Scientist: The target is a YdhG-like domain-containing protein from Microbacterium.

Target sequence: MQKTGVVVDEYLAQVTPAVRRRDAQTLIGLMREVTGREPEMWSGSIVGFGTCRYTYPTGTSGESPILGFAARTTASTLYVLDNVEEHEDALARLGPHTRGKGCVYLKDLERNDLDALRTLFQHAYDEVVAGGQGYAEFTVLD

Starting minibinder: MKLGLSAKELEDLAYYIASAGKLNDVDTTKDAIISKYPQLADEAEEVARAFLRYVKENGEEANEESVKRFFREEAQ

Computed backbone of the complex, before any changes:
Amino acid sequence: MQKTGVVVDEYLAQVTPAVRRRDAQTLIGLMREVTGREPEMWSGSIVGFGTCRYTYPTGTSGESPILGFAARTTASTLYVLDNVEEHEDALARLGPHTRGKGCVYLKDLERNDLDALRTLFQHAYDEVVAGGQGYAEFTVLD
Amino acid sequence: MKLGLSAKELEDLAYYIASAGKLNDVDTTKDAIISKYPQLADEAEEVARAFLRYVKENGEEANEESVKRFFREEAQ
Repeated sequence: MQKTGVVVDEYLAQVTPAVRRRDAQTLIGLMREVTGREPEMWSGSIVGFGTCRYTYPTGTSGESPILGFAARTTASTLYVLDNVEEHEDALARLGPHTRGKGCVYLKDLERNDLDALRTLFQHAYDEVVAGGQGYAEFTVLD
Repeated sequence: MKLGLSAKELEDLAYYIASAGKLNDVDTTKDAIISKYPQLADEAEEVARAFLRYVKENGEEANEESVKRFFREEAQ
């Protein structure tokens, strides 16, 4: 992935619907708190926090944010790394959501437990800082 | 289209996309691709749209079987 240089506030001004834009501000606050970093725009219109290098067992490598989210029309996509299933305690408390292997999808954060979200973000952050869990190796660059 | 992935990596990608659950949605499929292979972030939307065109052209449902078949054919 690459940083695009798009100004985050200019991107957010174009986000629809209004609930998506409101929720994006909430996610920025939480991810800034967990990572201690400011948001930057990345490839695929992802709001990212921090910079790490990833390397897969195949030798494929690149850069990505440490944490990130995407403000999509139908839901916020949370990029929470690796095996979402290892976080069932926080997911059970989270409230309404759908999920895949490495993403969680939220339609309205007023319906969600923000402490559960913070726990998920802290777990993902700590795994990257610790260097990964064997799916990939991570090195924080900032 | 060429993604620079091995046949096994394409199979793993198909499984990962299928796990997202909303295969008819471009954004969900795009985010699944980026989540699995961040190096594809610039290609992910085109790949997602190509998959949805593939299932439409073949009269298929967007599901685990069709996404596996799509990537297997892309590997040829």

Colleague: Every structure and every effect on binding here is a computer model's prediction, not a measurement.

Scientist: What does E9D/I34L do to the starting binder, our first template?

Colleague: That mutant is expected to be a much weaker binder, so the template stays. Binder I34, in helix 2, rests against target M1, I46 and Y79, while E9 in helix 1 only grazes target T58 and T60. The mutant cannot be placed reliably. Leucine's different branching may fit that hydrophobic patch badly, but the two substitutions aren't separated.

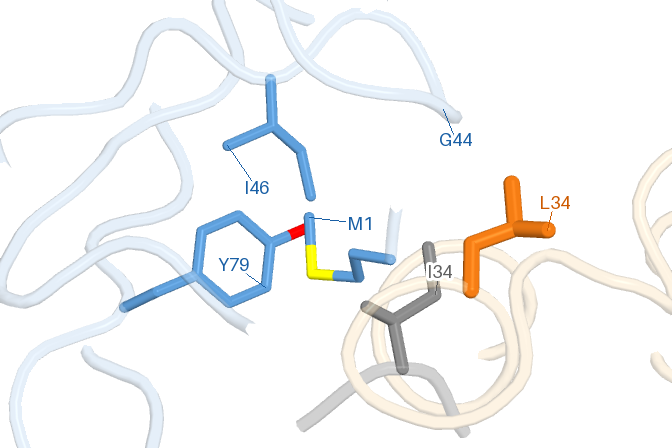
Binder I34L beside target M1, I46 and Y79, with the old side chain gray, the new one orange and target residues blue. These views use one predicted model apiece and draw its polar contacts as dashes; the text counts only contacts that most of the models share.

Scientist: What about Y16I, in helix 1?

Colleague: The predicted effect is strongly negative. The tyrosine lies against target K101 and hydrogen-bonds to the backbone of G102; with isoleucine, no dependable complex emerges. A shorter, branched side chain probably cannot replace the ring's broad contact with the lysine.

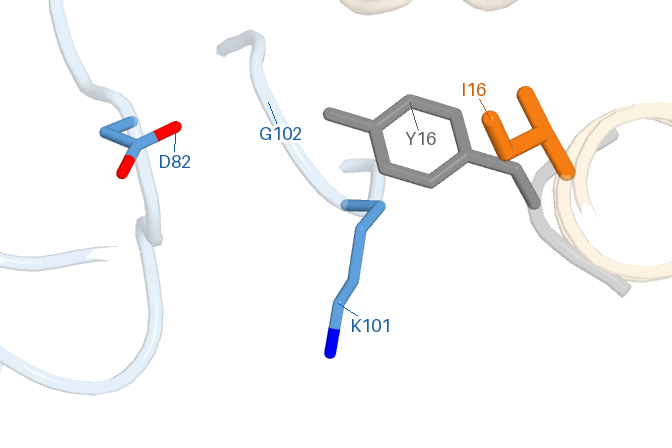
Binder Y16I with target D82, K101 and G102.

Scientist: And K22Q, in the loop after that helix?

Colleague: It is a better predicted binder and becomes the template. Binder K22 sits near target K107, putting positive charges together. Glutamine is neutral and only brushes target T98, so the gain likely comes from relieving repulsion.

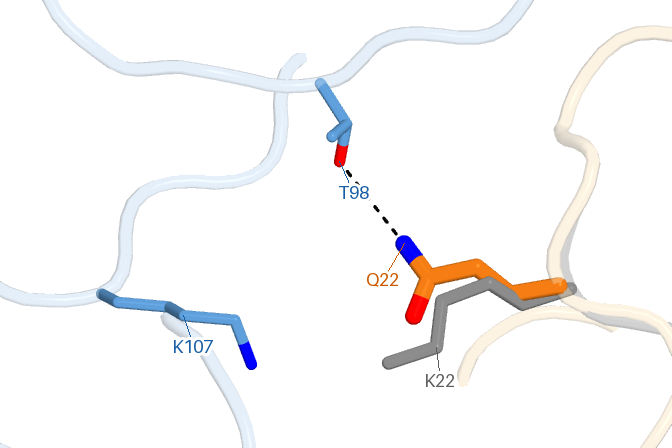
Binder K22Q with target T98 and K107.

Scientist: With Q22 in place, how does D27W/S35D fare?

Colleague: It is far less likely to bind, by the model. In the template's helix 2, D27 leans on target R72 and S35 on target Y79. The mutant has no trustworthy placement. Tryptophan may crowd the arginine, or aspartate may bring an unwelcome charge beside the tyrosine.

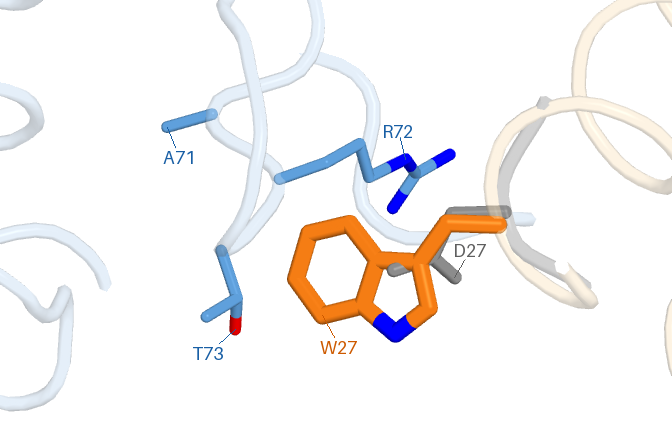
Binder D27W, overlaid on the template's pose, with target A71, R72 and T73.

Scientist: What happens with the charge reversal K30E?

Colleague: It is predicted to be harmful, so we keep lysine. Binder K30, in helix 2, touches target G44 and R72 despite sharing the arginine's charge. Glutamate forms a salt bridge with R72, and binder D25 and D27 gain hydrogen bonds to target T74 and the T73 backbone, respectively. Those contacts look favorable and don't explain the result.

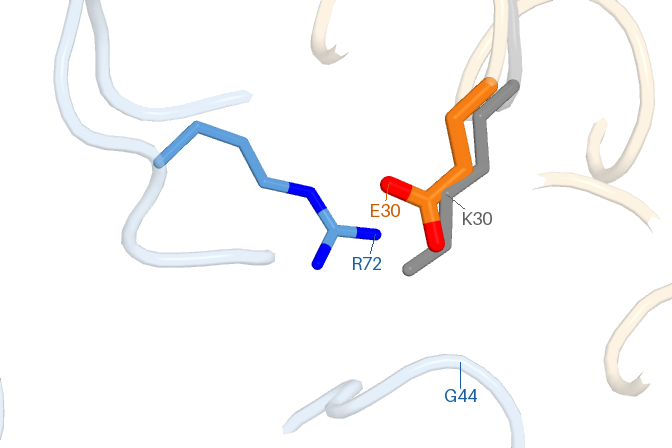
Binder K30E with target G44 and R72.

Scientist: How about E9L/D27N?

Colleague: This is a much poorer predicted binder. Template E9 scarcely reaches target T58 and D27 lies against target R72, whereas the mutant's position is uncertain. Asparagine keeps roughly aspartate's shape without its charge, so lost attraction to the arginine is plausible, though the leucine could also be responsible.

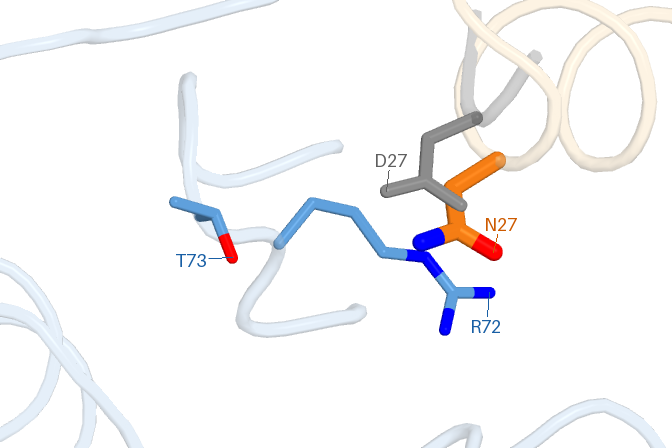
Binder D27N with target R72 and T73.

Scientist: What does K30Y do?

Colleague: It is expected to give a far weaker binder. The lysine's contacts with target G44 and R72 give way to no convincing arrangement at all. A rigid ring may fit poorly where a slender, flexible chain lies.

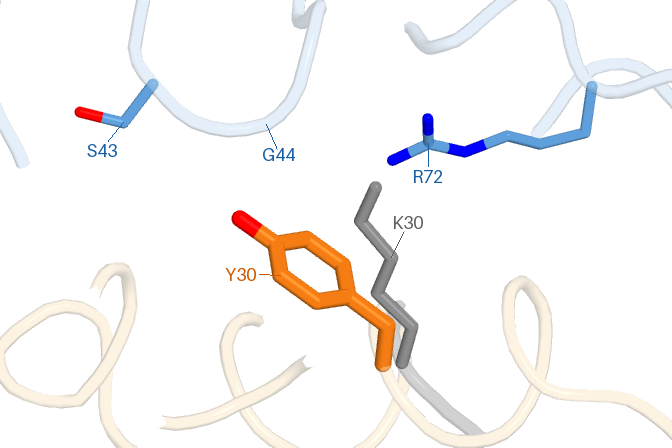
Binder K30Y with target S43, G44 and R72.

Scientist: And D31A/P38I?

Colleague: The pair is predicted to be very harmful. Binder D31, in helix 2, makes a salt bridge with target R72 and hydrogen bonds to T77 and Y79. Binder P38, in the following loop, nestles against target M1, Y54 and Y56. The model cannot settle on a complex for the mutant. Alanine cannot supply aspartate's polar network, which is a likely cost, but replacing proline may matter too.

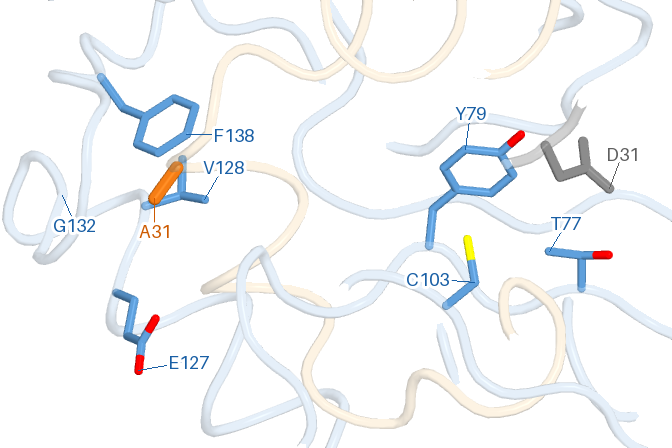
Binder D31A, overlaid on the template's pose, with target residues including T77, Y79 and C103.

Scientist: Where does A20L/D42G come out?

Colleague: By the model, it is much less likely to bind. Binder A20 in helix 1 skims target R99, G100 and Y105, and D42 in helix 3 just reaches target S43. No reliable new contacts can be read. Leucine might be too large for alanine's space, and glycine might loosen its helix.

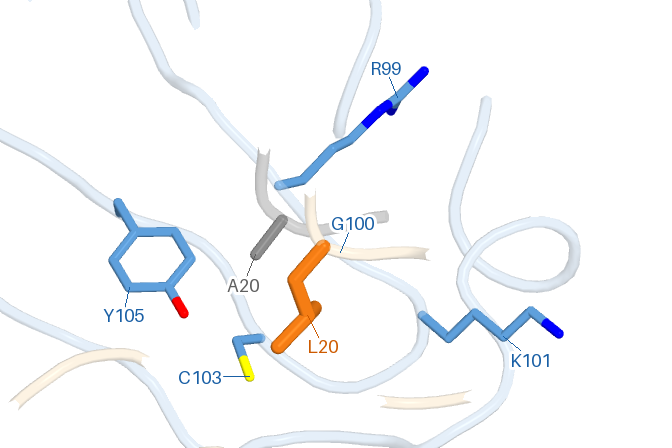
Binder A20L with target R99, G100 and Y105.

Scientist: What about D27S/P38G?

Colleague: The predicted effect is large and negative. It replaces the aspartate beside target R72 and the proline against target M1, Y54 and Y56, leaving the binding geometry unresolved. Both replacements offer less surface, and glycine makes the loop more flexible; either could contribute.

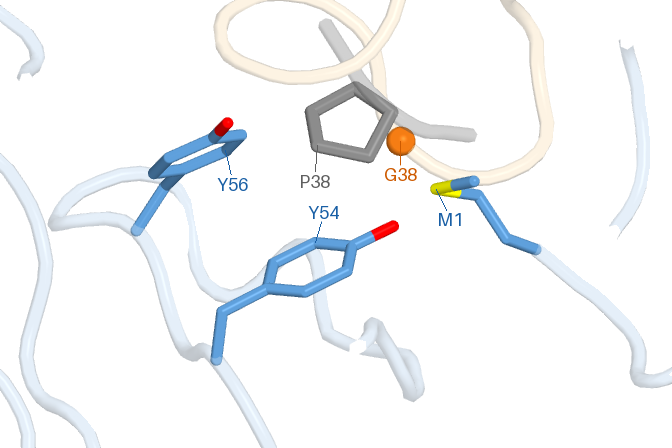
Binder P38G, overlaid on the template's pose, with target M1, Y54 and Y56.

Scientist: How does K30Y/Q39M compare with the template?

Colleague: It is a far poorer predicted binder. In the binder's loop, M39 keeps glutamine's backbone hydrogen bond to target Y54 and lies against Y54, Y56 and T60. Binder Y30 touches target G44 but no longer R72. Elsewhere, binder K36 gains target Y135 and A41 trades target S43 for M1, while binder Y16 loses its bond to G102 and P38 its contact with Y56. Since K30Y alone is predicted to be very harmful, it is the likelier cause, and methionine's own effect is unknown.

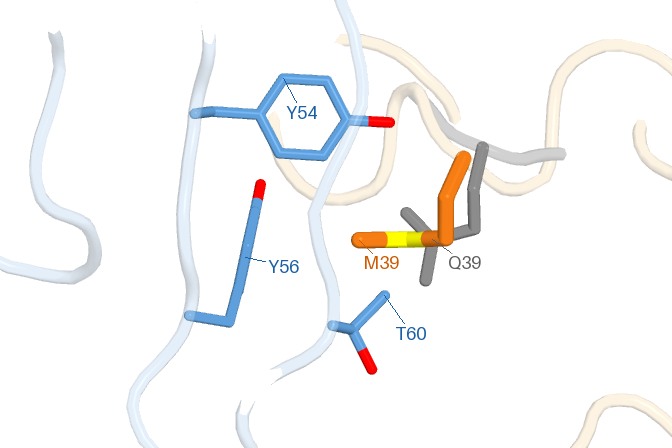
Binder Q39M with target Y54, Y56 and T60.

Scientist: And I34F on its own?

Colleague: That substitution is predicted to be severely harmful. Isoleucine fits against target M1, I46 and Y79, but phenylalanine yields no credible docking. Together with the earlier leucine mutant, this suggests the patch needs a particular shape as well as hydrophobicity.

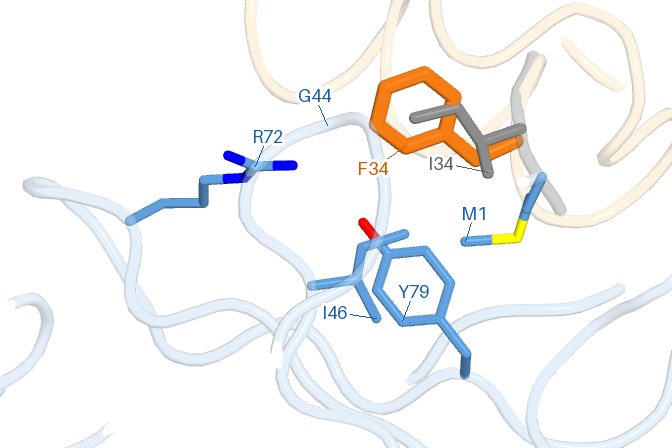
Binder I34F with target M1, I46 and Y79.

Scientist: What is the effect of S35E?

Colleague: The mutant is expected to be a much weaker binder. Glutamate retains serine's contact with target Y79 and adds G102 and C103, so contacts alone don't account for it. Perhaps a carboxylate is costly to bury there without a positive partner, which would also fit the mutant carrying S35D.

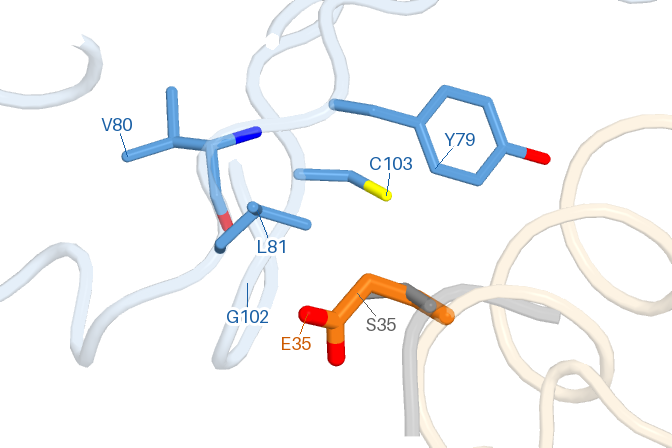
Binder S35E with target Y79, G102 and C103.

Scientist: How about D25Y/K30Q?

Colleague: It is less likely to bind, by the model, so the template still carries only K22Q. Binder loop position 25 grazes target T74 with either side chain. Q30 makes only glancing contact with target G44 and R72, where lysine sits snugly. Binder D27 gains hydrogen bonds to target T74, and S35 gains contact with target G102. Lysine's fit may outweigh its charge repulsion, though D25Y clouds that inference.

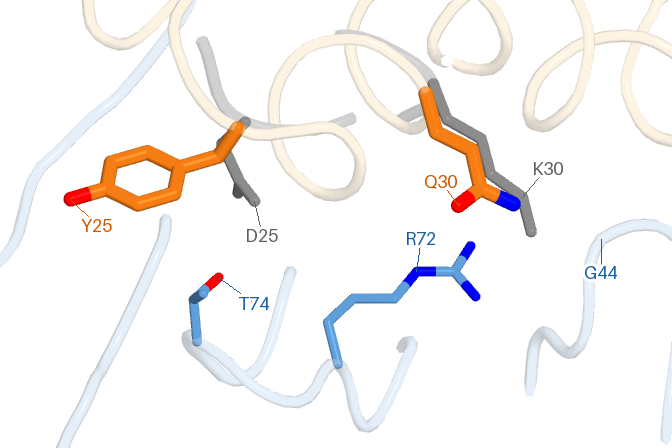
Binder D25Y/K30Q with target G44, R72 and T74.

Scientist: What happens with E9Q/P38F?

Colleague: It is expected to be a stronger binder, and both substitutions enter the template. Binder F38 keeps proline's contacts with target M1 and Y54, reaches S64 and F138, and exchanges packing against Y56 for a backbone hydrogen bond to it. Binder Q9 still only brushes target T58, and now Y135. Binder S35 and Y37 pick up target G102 and Y135, respectively, while Y16 loses its bond to G102. The ring probably fills this aromatic patch more fully, but no mutant isolates it from E9Q.

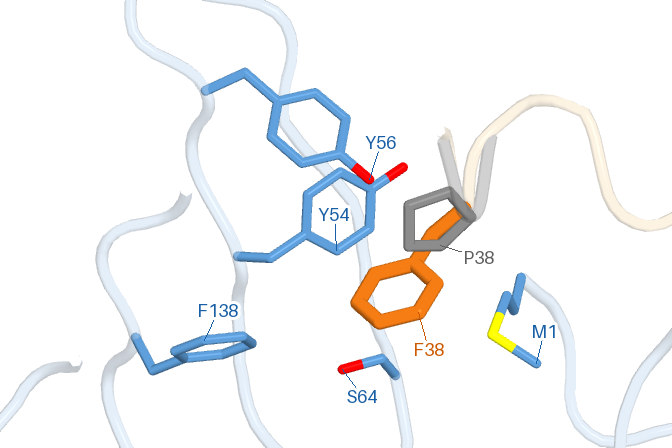
Binder P38F with target M1, Y54, Y56, S64 and F138.

Scientist: On that template, what does Y16L/Q39R do?

Colleague: The predicted effect is sharply negative, and neither substitution is kept. Binder Y16 rests on target K101, while Q39 touches target T60 and bonds through its backbone to Y54. The mutant cannot be positioned with confidence. Losing the ring is a reasonable suspect, as with Y16I, although arginine's size and charge could add to it.

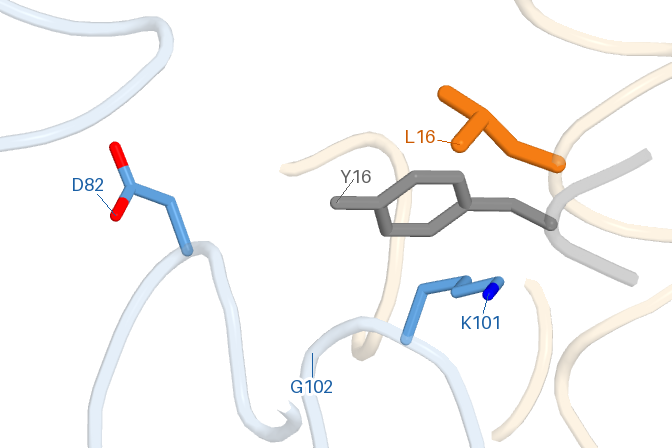
Binder Y16L, overlaid on the template's pose, with target D82, K101 and G102.

Scientist: Which design is best overall?

Colleague: E9Q/K22Q/P38F. It is a far better predicted binder than the starting design, and its interface is modelled with confidence.

Final sequence: MKLGLSAKQLEDLAYYIASAGQLNDVDTTKDAIISKYFQLADEAEEVARAFLRYVKENGEEANEESVKRFFREEAQ

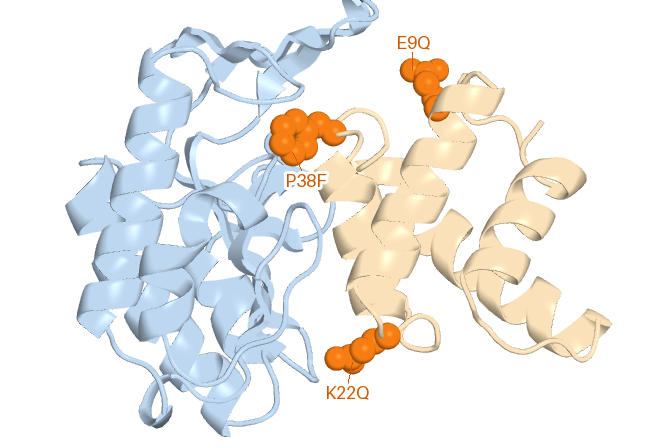
The final complex, with the target pale blue, the binder pale orange and side chains that differ from the start as orange spheres.

Scientist: So what does this target want from a binder?

Colleague: The predictions favor a closely fitted helix 2. That means aspartate at binder position 31 for target R72, T77 and Y79, isoleucine at 34 for target I46 and Y79, and a small, neutral serine at 35. They also favor keeping binder D27 and K30 beside target R72, although D27 is only ever changed alongside another residue. In the final complex, K30 hydrogen-bonds to the backbone of target G44.

In helix 1, binder Y15, Y16 and S19 gather around target K101, with the ring at 16 apparently important, and little A20 sits against target Y105. Binder residues 36 to 39 make backbone hydrogen bonds to target Y54 and Y56, with aromatic side chains at 37 and 38 covering that region. A neutral residue is favored at binder position 22, near target K107.

The predictions argue against acids at binder position 35, tyrosine at 30, phenylalanine at 34 and branched aliphatic residues at 16. They also caution against removing every like-charge pair: doing so is predicted to help at 22, but at 30 even a new salt bridge gives a poorer predicted binder.